# Reading mutations in a minibinder for a Rhizobium FCD domain-containing protein

The target, an FCD domain-containing protein from Rhizobium (possibly one domain of it): MAEKEASSESFQIGLKSLLDRHPELRPYVPVASRWTELIETYGDALMAKAKWQSDTSDHEMILDHYVAVCDELEATLLANFRAEGW

The starting minibinder, 91 residues long: MPMKPALELLKKGKYTEEEIEMIKEQIRIMEEIIELLEKEGEEAIEEVSKKMKFLGIKPSKSVEEQKGKVEQLLDLARFYLKFHRRKSERQ

The two are predicted to dock like this:
Amino acid sequence: MAEKEASSESFQIGLKSLLDRHPELRPYVPVASRWTELIETYGDALMAKAKWQSDTSDHEMILDHYVAVCDELEATLLANFRAEGW
Amino acid sequence: MPMKPALELLKKGKYTEEEIEMIKEQIRIMEEIIELLEKEGEEAIEEVSKKMKFLGIKPSKSVEEQKGKVEQLLDLARFYLKFHRRKSERQ
């Protein structure tokens, strides 16, 4: 339960970002739970990207890595919603 | 650097038990490195350097640089382990 609560924060961050970037998805929120794992992972990647963007240390590889992860997860989630009629 | 490409891991979707055990072992060693640097600082550098070489990471004389390198890799390892656990639970 405690670990799932941390994943719940990740889910909220991932879902909020997806809907902010793609407002037309808001009517499809009820089906988002089908991809809870991917949305949680997207939220984790967004938080990690933000963390390393604020770091002044040498971090070129890890930041580029998380940017790519965020882009791939977003694309996958959009494809999933399109399959549901979006 | 012993990092796997992010996109290949995401597209793969699954890791072997051997890959998972390797990631867990690397996490344990990286956590140990952080603990040594936090408790002992510069006095831990020689021991930490040996552990970093075992992981295939170029060691540094700077406590902060070594800690920073390990923190980045630990963050990635934990991210992918977490992704694997979620993927396995929802297949």

The target site is mostly helical. It has an acidic stretch (Glu37, Glu40, Asp44), a largely aromatic and hydrophobic region (Trp52, Ile62, His65, Tyr66) bordered by Lys51 and loop residue His59, and a nonpolar patch (Val69, Leu73) beside Glu72.

All structures and binding outcomes here are computational predictions, not measurements. Each design mutates the parent sequence, meaning the best binder so far.

## 1. P5L/Q72F/K82N

Problem: What does P5L/Q72F/K82N, spanning a binder loop and helix 4, do?

Solution: It is predicted to be very harmful. In the parent sequence, Gln72 rests against target Trp52, His59 and Ile62, binder Lys82 pairs with target Asp44, and binder Pro5 has no lasting contact. The mutant cannot be placed reliably, and no single mutation can be blamed.

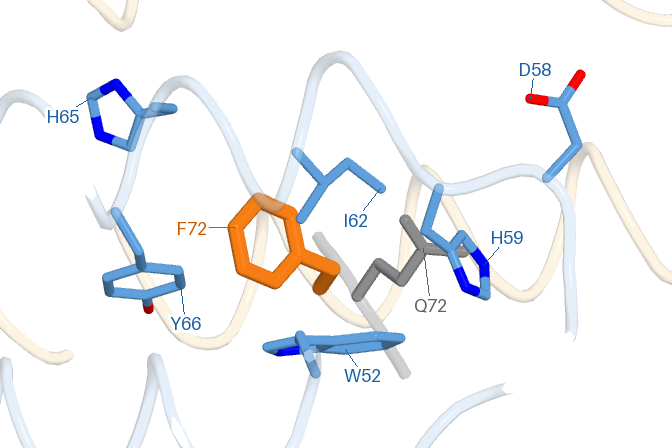
Q72F near target Trp52, His59 and Ile62, with the old side chain gray, the new one orange and target residues blue. Throughout, dashed lines are the polar contacts of just the one model drawn; some don't hold up in repeat predictions, and the text doesn't count them.

## 2. L10H

Problem: How does L10H, in binder helix 1, fare?

Solution: The modelled interaction gets much weaker. Binder Leu10 lies against target Val69 and Leu73, whereas histidine yields no dependable binding arrangement. Its polar ring probably suits this nonpolar patch poorly.

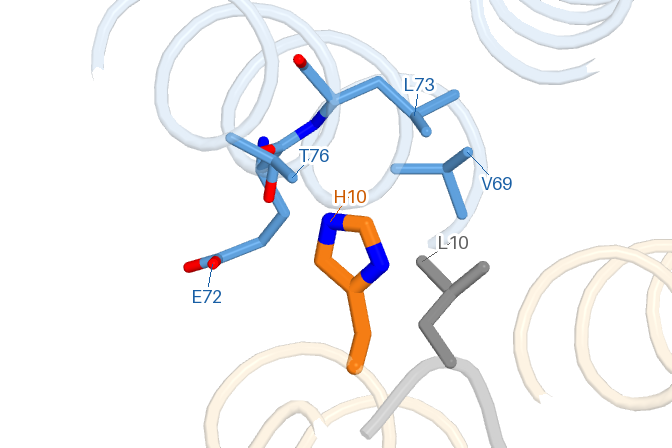
L10H beside target Val69, Glu72, Leu73 and Thr76.

## 3. E71F/Q72L

Problem: E71F/Q72L makes two helix 4 neighbours hydrophobic; what follows?

Solution: The pair is expected to hurt badly. Binder Glu71 has no steady partner, while Gln72 meets target Trp52, His59 and Ile62. The mutant's placement is uncertain, so contacts cannot separate the two effects.

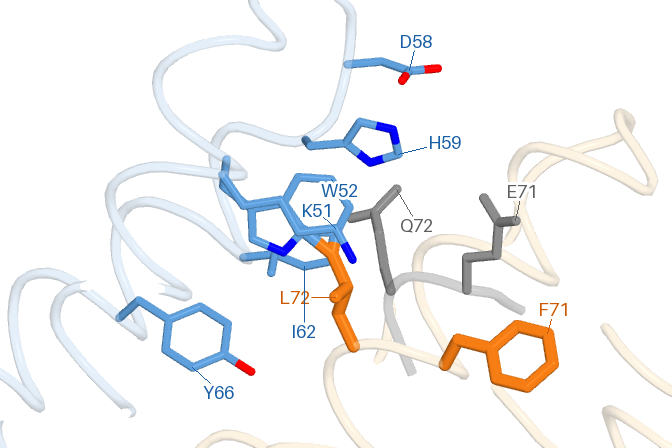
E71F/Q72L near target Lys51, Trp52, His59 and Ile62.

## 4. D75S/K82R/K87Q

Problem: What comes of changing three charged helix 4 residues with D75S/K82R/K87Q?

Solution: This is predicted to be severely harmful. Binder Asp75 forms a salt bridge with target Lys51 and hydrogen bonds with target Trp52 and Tyr66. Binder Lys82 pairs with target Asp44, and binder Lys87 grazes target Glu37. No trustworthy mutant complex emerges. Losing the aspartate's charge is a plausible cause, but is not isolated.

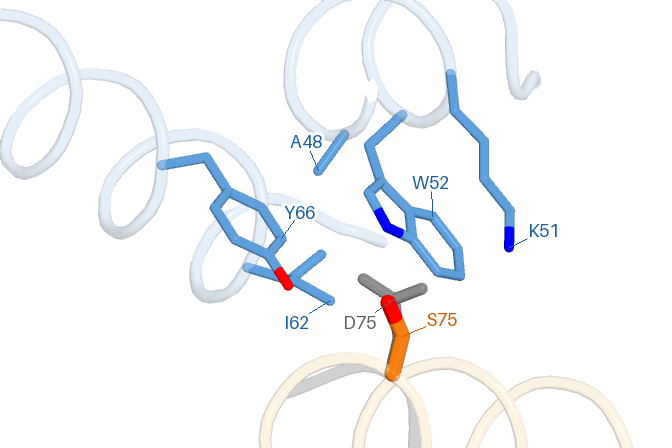
D75S laid onto the earlier design's pose, near target Lys51, Trp52 and Tyr66.

## 5. Q72H

Problem: What does Q72H alone do in helix 4?

Solution: It is expected to hurt greatly. Glutamine's fit against target Trp52, His59 and Ile62 gives way to an unreliable placement. A rigid ring may be hard to accommodate among those side chains.

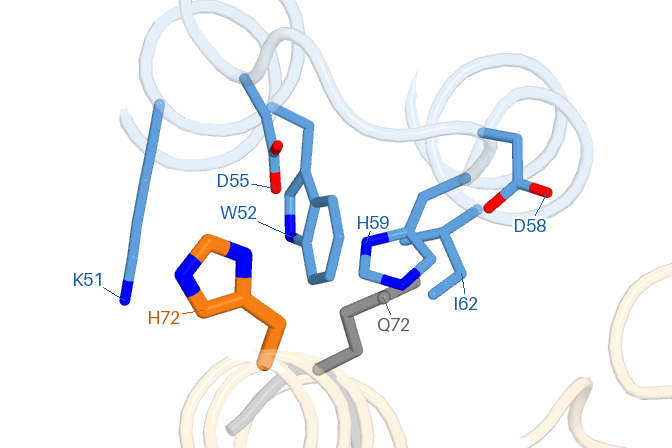
Q72H among target Trp52, Asp58, His59 and Ile62.

## 6. F83R

Problem: How does trading a ring for a positive charge in helix 4, F83R, turn out?

Solution: The modelled interaction gets stronger, and F83R joins the parent sequence. Binder Phe83 touches target Glu37 and Thr41, while Arg83 touches only the threonine. Arginine may suit the acidic surroundings, although no new salt bridge appears at this stage.

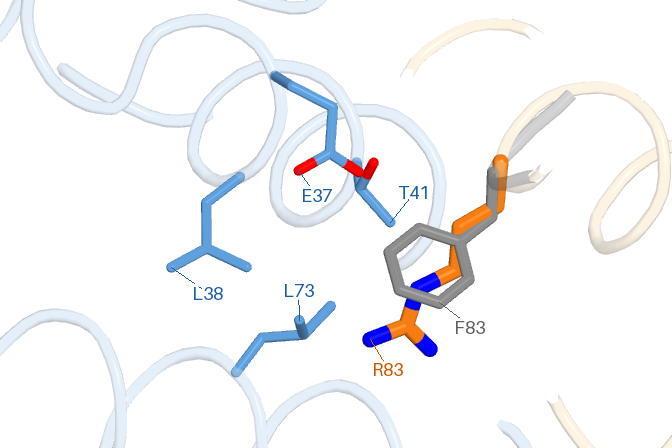
F83R near target Glu37, Leu38, Thr41 and Leu73.

## 7. Q72M

Problem: What happens with flexible, nonpolar methionine in helix 4, Q72M?

Solution: It is predicted to be harmful. Methionine still meets target Trp52, His59 and Ile62, but lacks the hydrogen bond that glutamine now makes to that histidine. Target Tyr66 also loses its hydrogen bond to binder Asp75 and its contact with binder Phe79. Gains elsewhere, including binder Leu73 against target Ile62, apparently do not compensate.

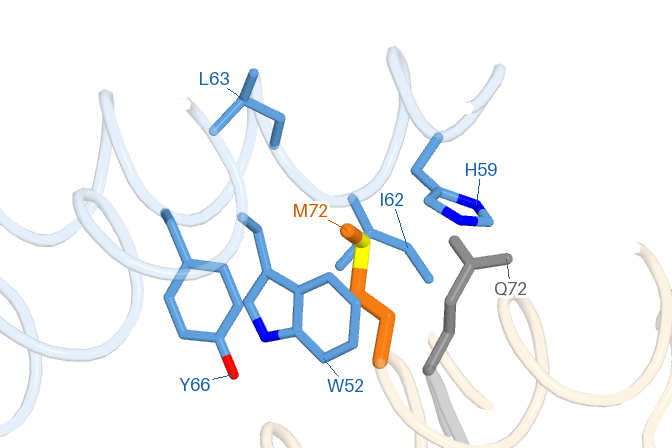
Q72M beside target Trp52, His59, Ile62 and Tyr66.

## 8. K61I/Q72E

Problem: What is the effect of K61I/Q72E, in a loop and helix 4?

Solution: The pair is expected to help, and both mutations are carried forward. Binder Glu72 keeps glutamine's packing and its hydrogen bond to target His59. Binder position 61 has no persistent contact before or after, so the contacts leave the gain unexplained.

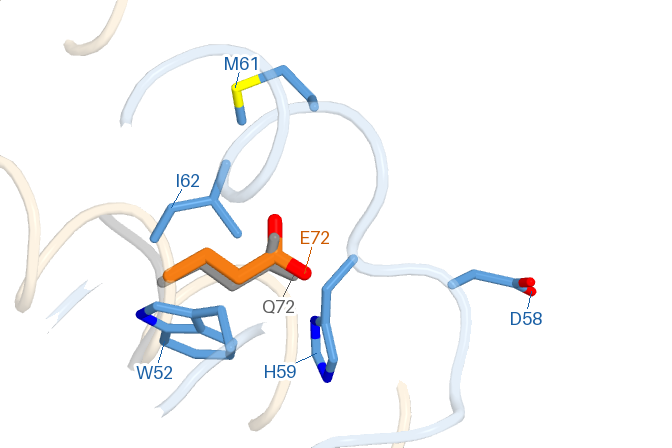
Q72E near target Trp52, His59, Met61 and Ile62.

## 9. P59V/E72G/L76I

Problem: How does P59V/E72G/L76I, again in a loop and helix 4, compare?

Solution: It is predicted to be helpful and becomes the parent sequence. Binder Gly72 only brushes target Trp52 and Ile62, and target His59 now hydrogen bonds to the backbone of binder Gly68. Binder Ile76 retains leucine's contacts with target Ile62, His65 and Tyr66, adding a backbone hydrogen bond to the tyrosine. Binder position 59 stays unengaged. Credit cannot be divided, but the glutamate appears dispensable.

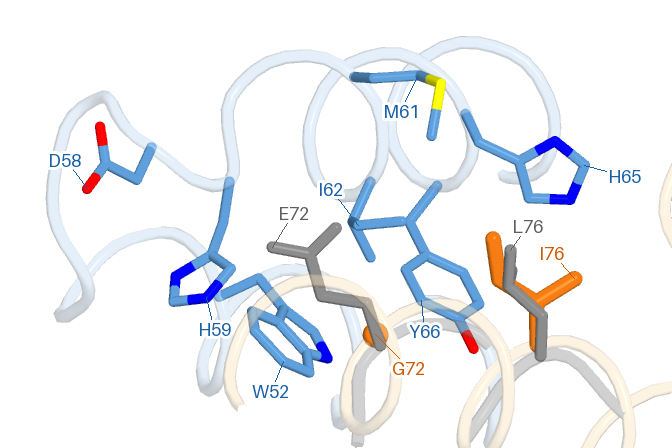
E72G/L76I near target Trp52, Ile62, His65 and Tyr66.

## 10. S88L

Problem: What does S88L do near the end of helix 4?

Solution: The modelled interaction gets much stronger, and S88L is kept. Neither side chain contacts the target steadily, but the binder shifts. Its Leu7 reaches target Glu72 and Leu73, while its Glu8 approaches the like-charged target Glu72 and its Gly68 loses the bond to target His59. The benefit seems indirect, perhaps through leucine's greater preference for helices.

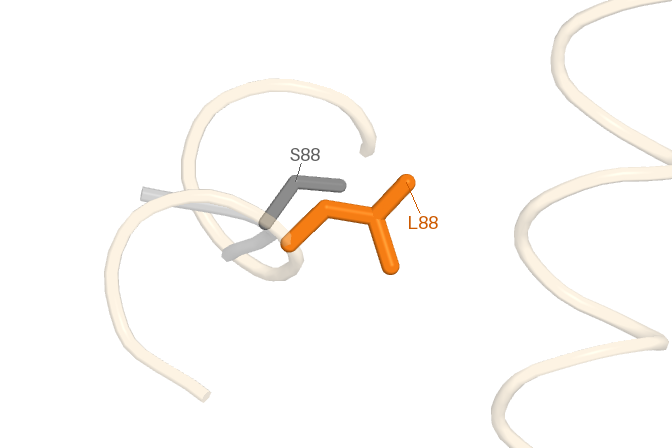
S88L, with no target residue close enough to draw.

## 11. K4I/V59P/I61K

Problem: K4I/V59P/I61K changes three loop residues, restoring two originals; what results?

Solution: It is predicted to be harmless, without gain, so the parent sequence stays. Binder positions 59 and 61, now against target Met61, keep that contact after mutation, suggesting loose side-chain requirements. Binder position 4 has no steady partner either way.

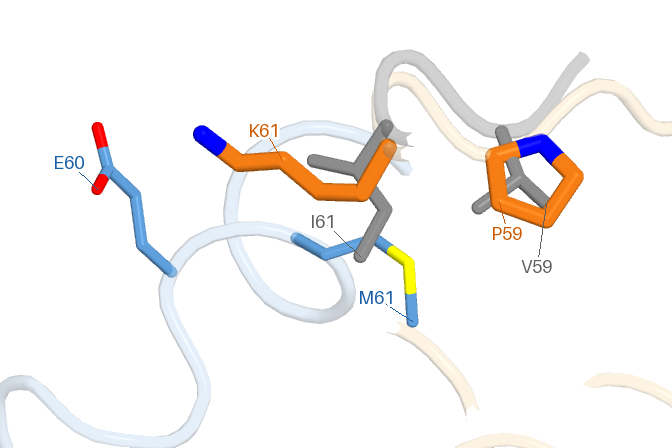
V59P/I61K beside target Glu60 and Met61.

## 12. V59Y/K82E

Problem: What follows from V59Y/K82E, a larger loop residue plus a helix 4 charge reversal?

Solution: The modelled interaction stays about the same, and neither mutation is kept. Binder Tyr59 touches target Met61 as valine does. Binder Glu82 loses lysine's salt bridge to target Asp44, but binder Arg86 gains one, which may compensate.

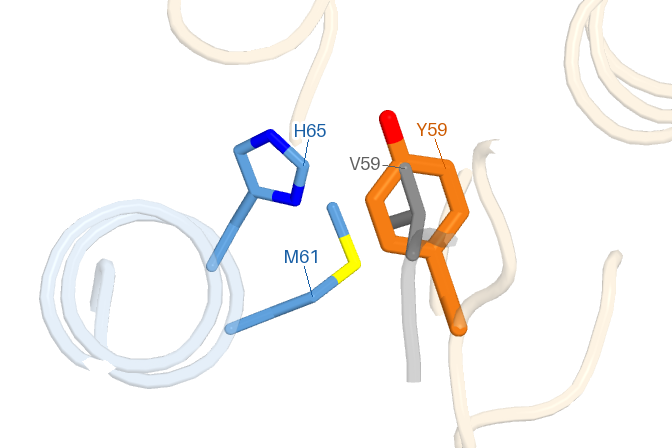
V59Y near target Met61 and His65.

## 13. D75L/K82L

Problem: How do two leucines in helix 4, D75L/K82L, fare?

Solution: They are expected to hurt. Binder Leu75 lies against target Ala48 and Tyr66, but forfeits the salt bridge to target Lys51 and the side-chain hydrogen bonds to target Trp52 and Tyr66. Binder Leu82 loses the pairing with target Asp44. Since design 12 tolerates losing that lysine, D75L is the likelier cause, though unproven.

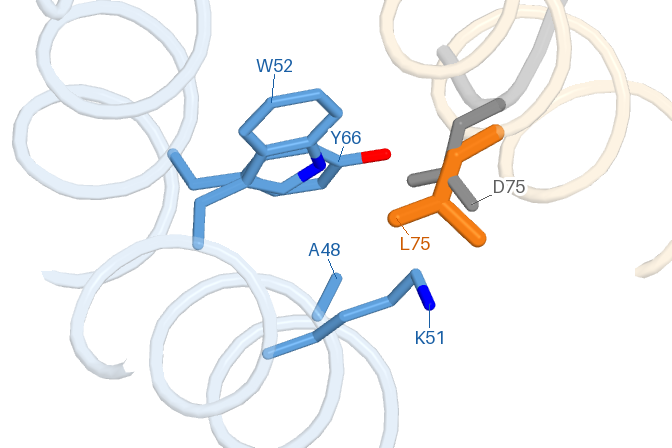
D75L among target Ala48, Lys51, Trp52 and Tyr66.

## 14. L7E

Problem: What does an added acid in helix 1, L7E, do?

Solution: It is predicted to be very harmful. Binder Leu7 covers target Val69, Glu72 and Leu73, whereas glutamate holds no steady contact. The binder moves, and its Lys11 loses a salt bridge to target Glu72. A negative charge probably fits poorly on a nonpolar patch beside another acid.

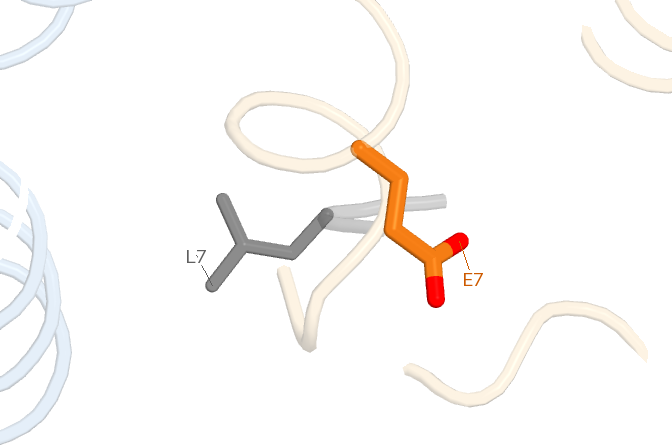
L7E with the old binder laid onto the new pose and no target residue close enough to draw.

## 15. I76V

Problem: What happens when I76V trims one carbon from a helix 4 side chain?

Solution: Little change is expected, and the parent sequence keeps Ile76. Valine preserves the contacts with target Ile62, His65 and Tyr66, including the backbone hydrogen bond, so either branched side chain seems adequate.

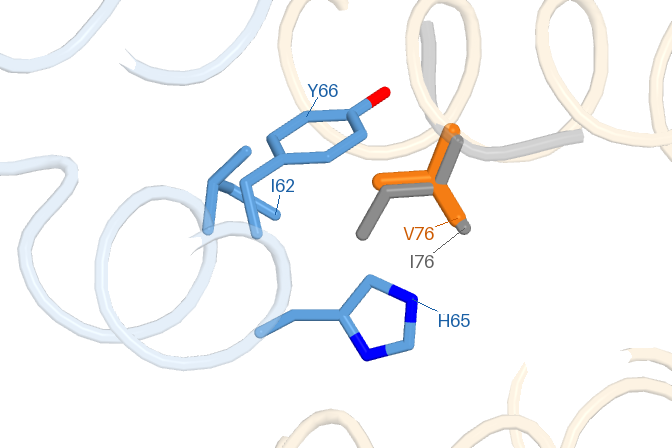
I76V beside target Ile62, His65 and Tyr66.

## 16. R86K

Problem: How does R86K, exchanging basic residues in helix 4, compare?

Solution: It is predicted to be harmless but is not adopted. Binder Arg86 forms a salt bridge with target Glu40, while lysine finds no lasting partner. That bridge may be redundant, since binder Arg83 pairs with the same glutamate.

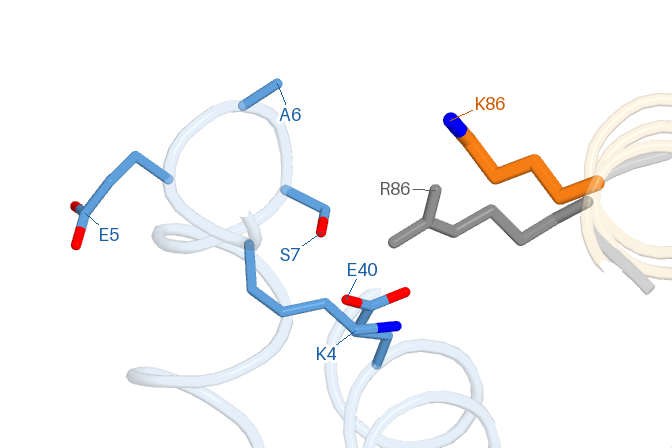
R86K near target Glu5, Ser7 and Glu40.

## The best design and what the target favors

Design 10 is the overall best. It carries P59V/K61I/Q72G/L76I/F83R/S88L, and its confidently modelled interface is predicted to be far better than the starting one.

Its sequence: MPMKPALELLKKGKYTEEEIEMIKEQIRIMEEIIELLEKEGEEAIEEVSKKMKFLGIKVSISVEEQKGKVEGLLDIARFYLKRHRRKLERQ

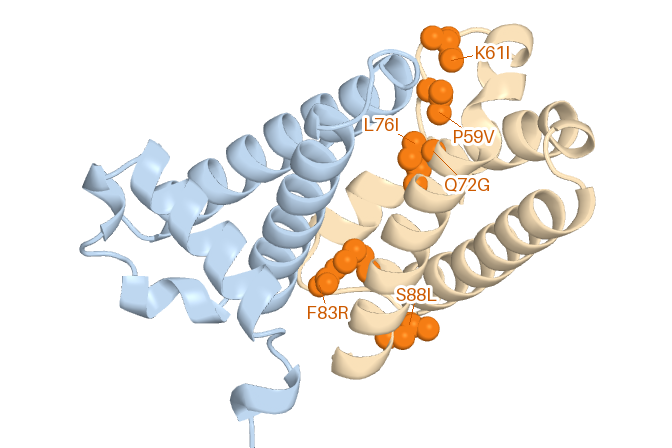
The whole final complex, with the target pale blue, the binder pale orange and side chains that differ from the start as orange spheres.

In binder helix 1, the predictions favor leucines at positions 7 and 10, probably to suit the patch around target Val69 and Leu73. Avoid glutamate at the first and histidine at the second.

In binder helix 4, they favor Asp75 facing target Lys51, Trp52 and Tyr66, although its replacements come only in combinations. Binder position 76 suits isoleucine or valine. Binder Phe79 and Tyr80 lie against target Tyr66 and His65 respectively, but are never varied. At binder position 72, glutamine, glutamate and glycine are accommodated, while every design with a ring or large hydrophobic side chain there fares worse.

Opposite the target's acidic stretch, the predictions favor Arg83 on the binder, with the salt bridges of its Lys82 and Arg86 appearing individually dispensable. They also favor binder Leu88, despite its lack of direct contact, and allow variety at binder loop positions 59 and 61.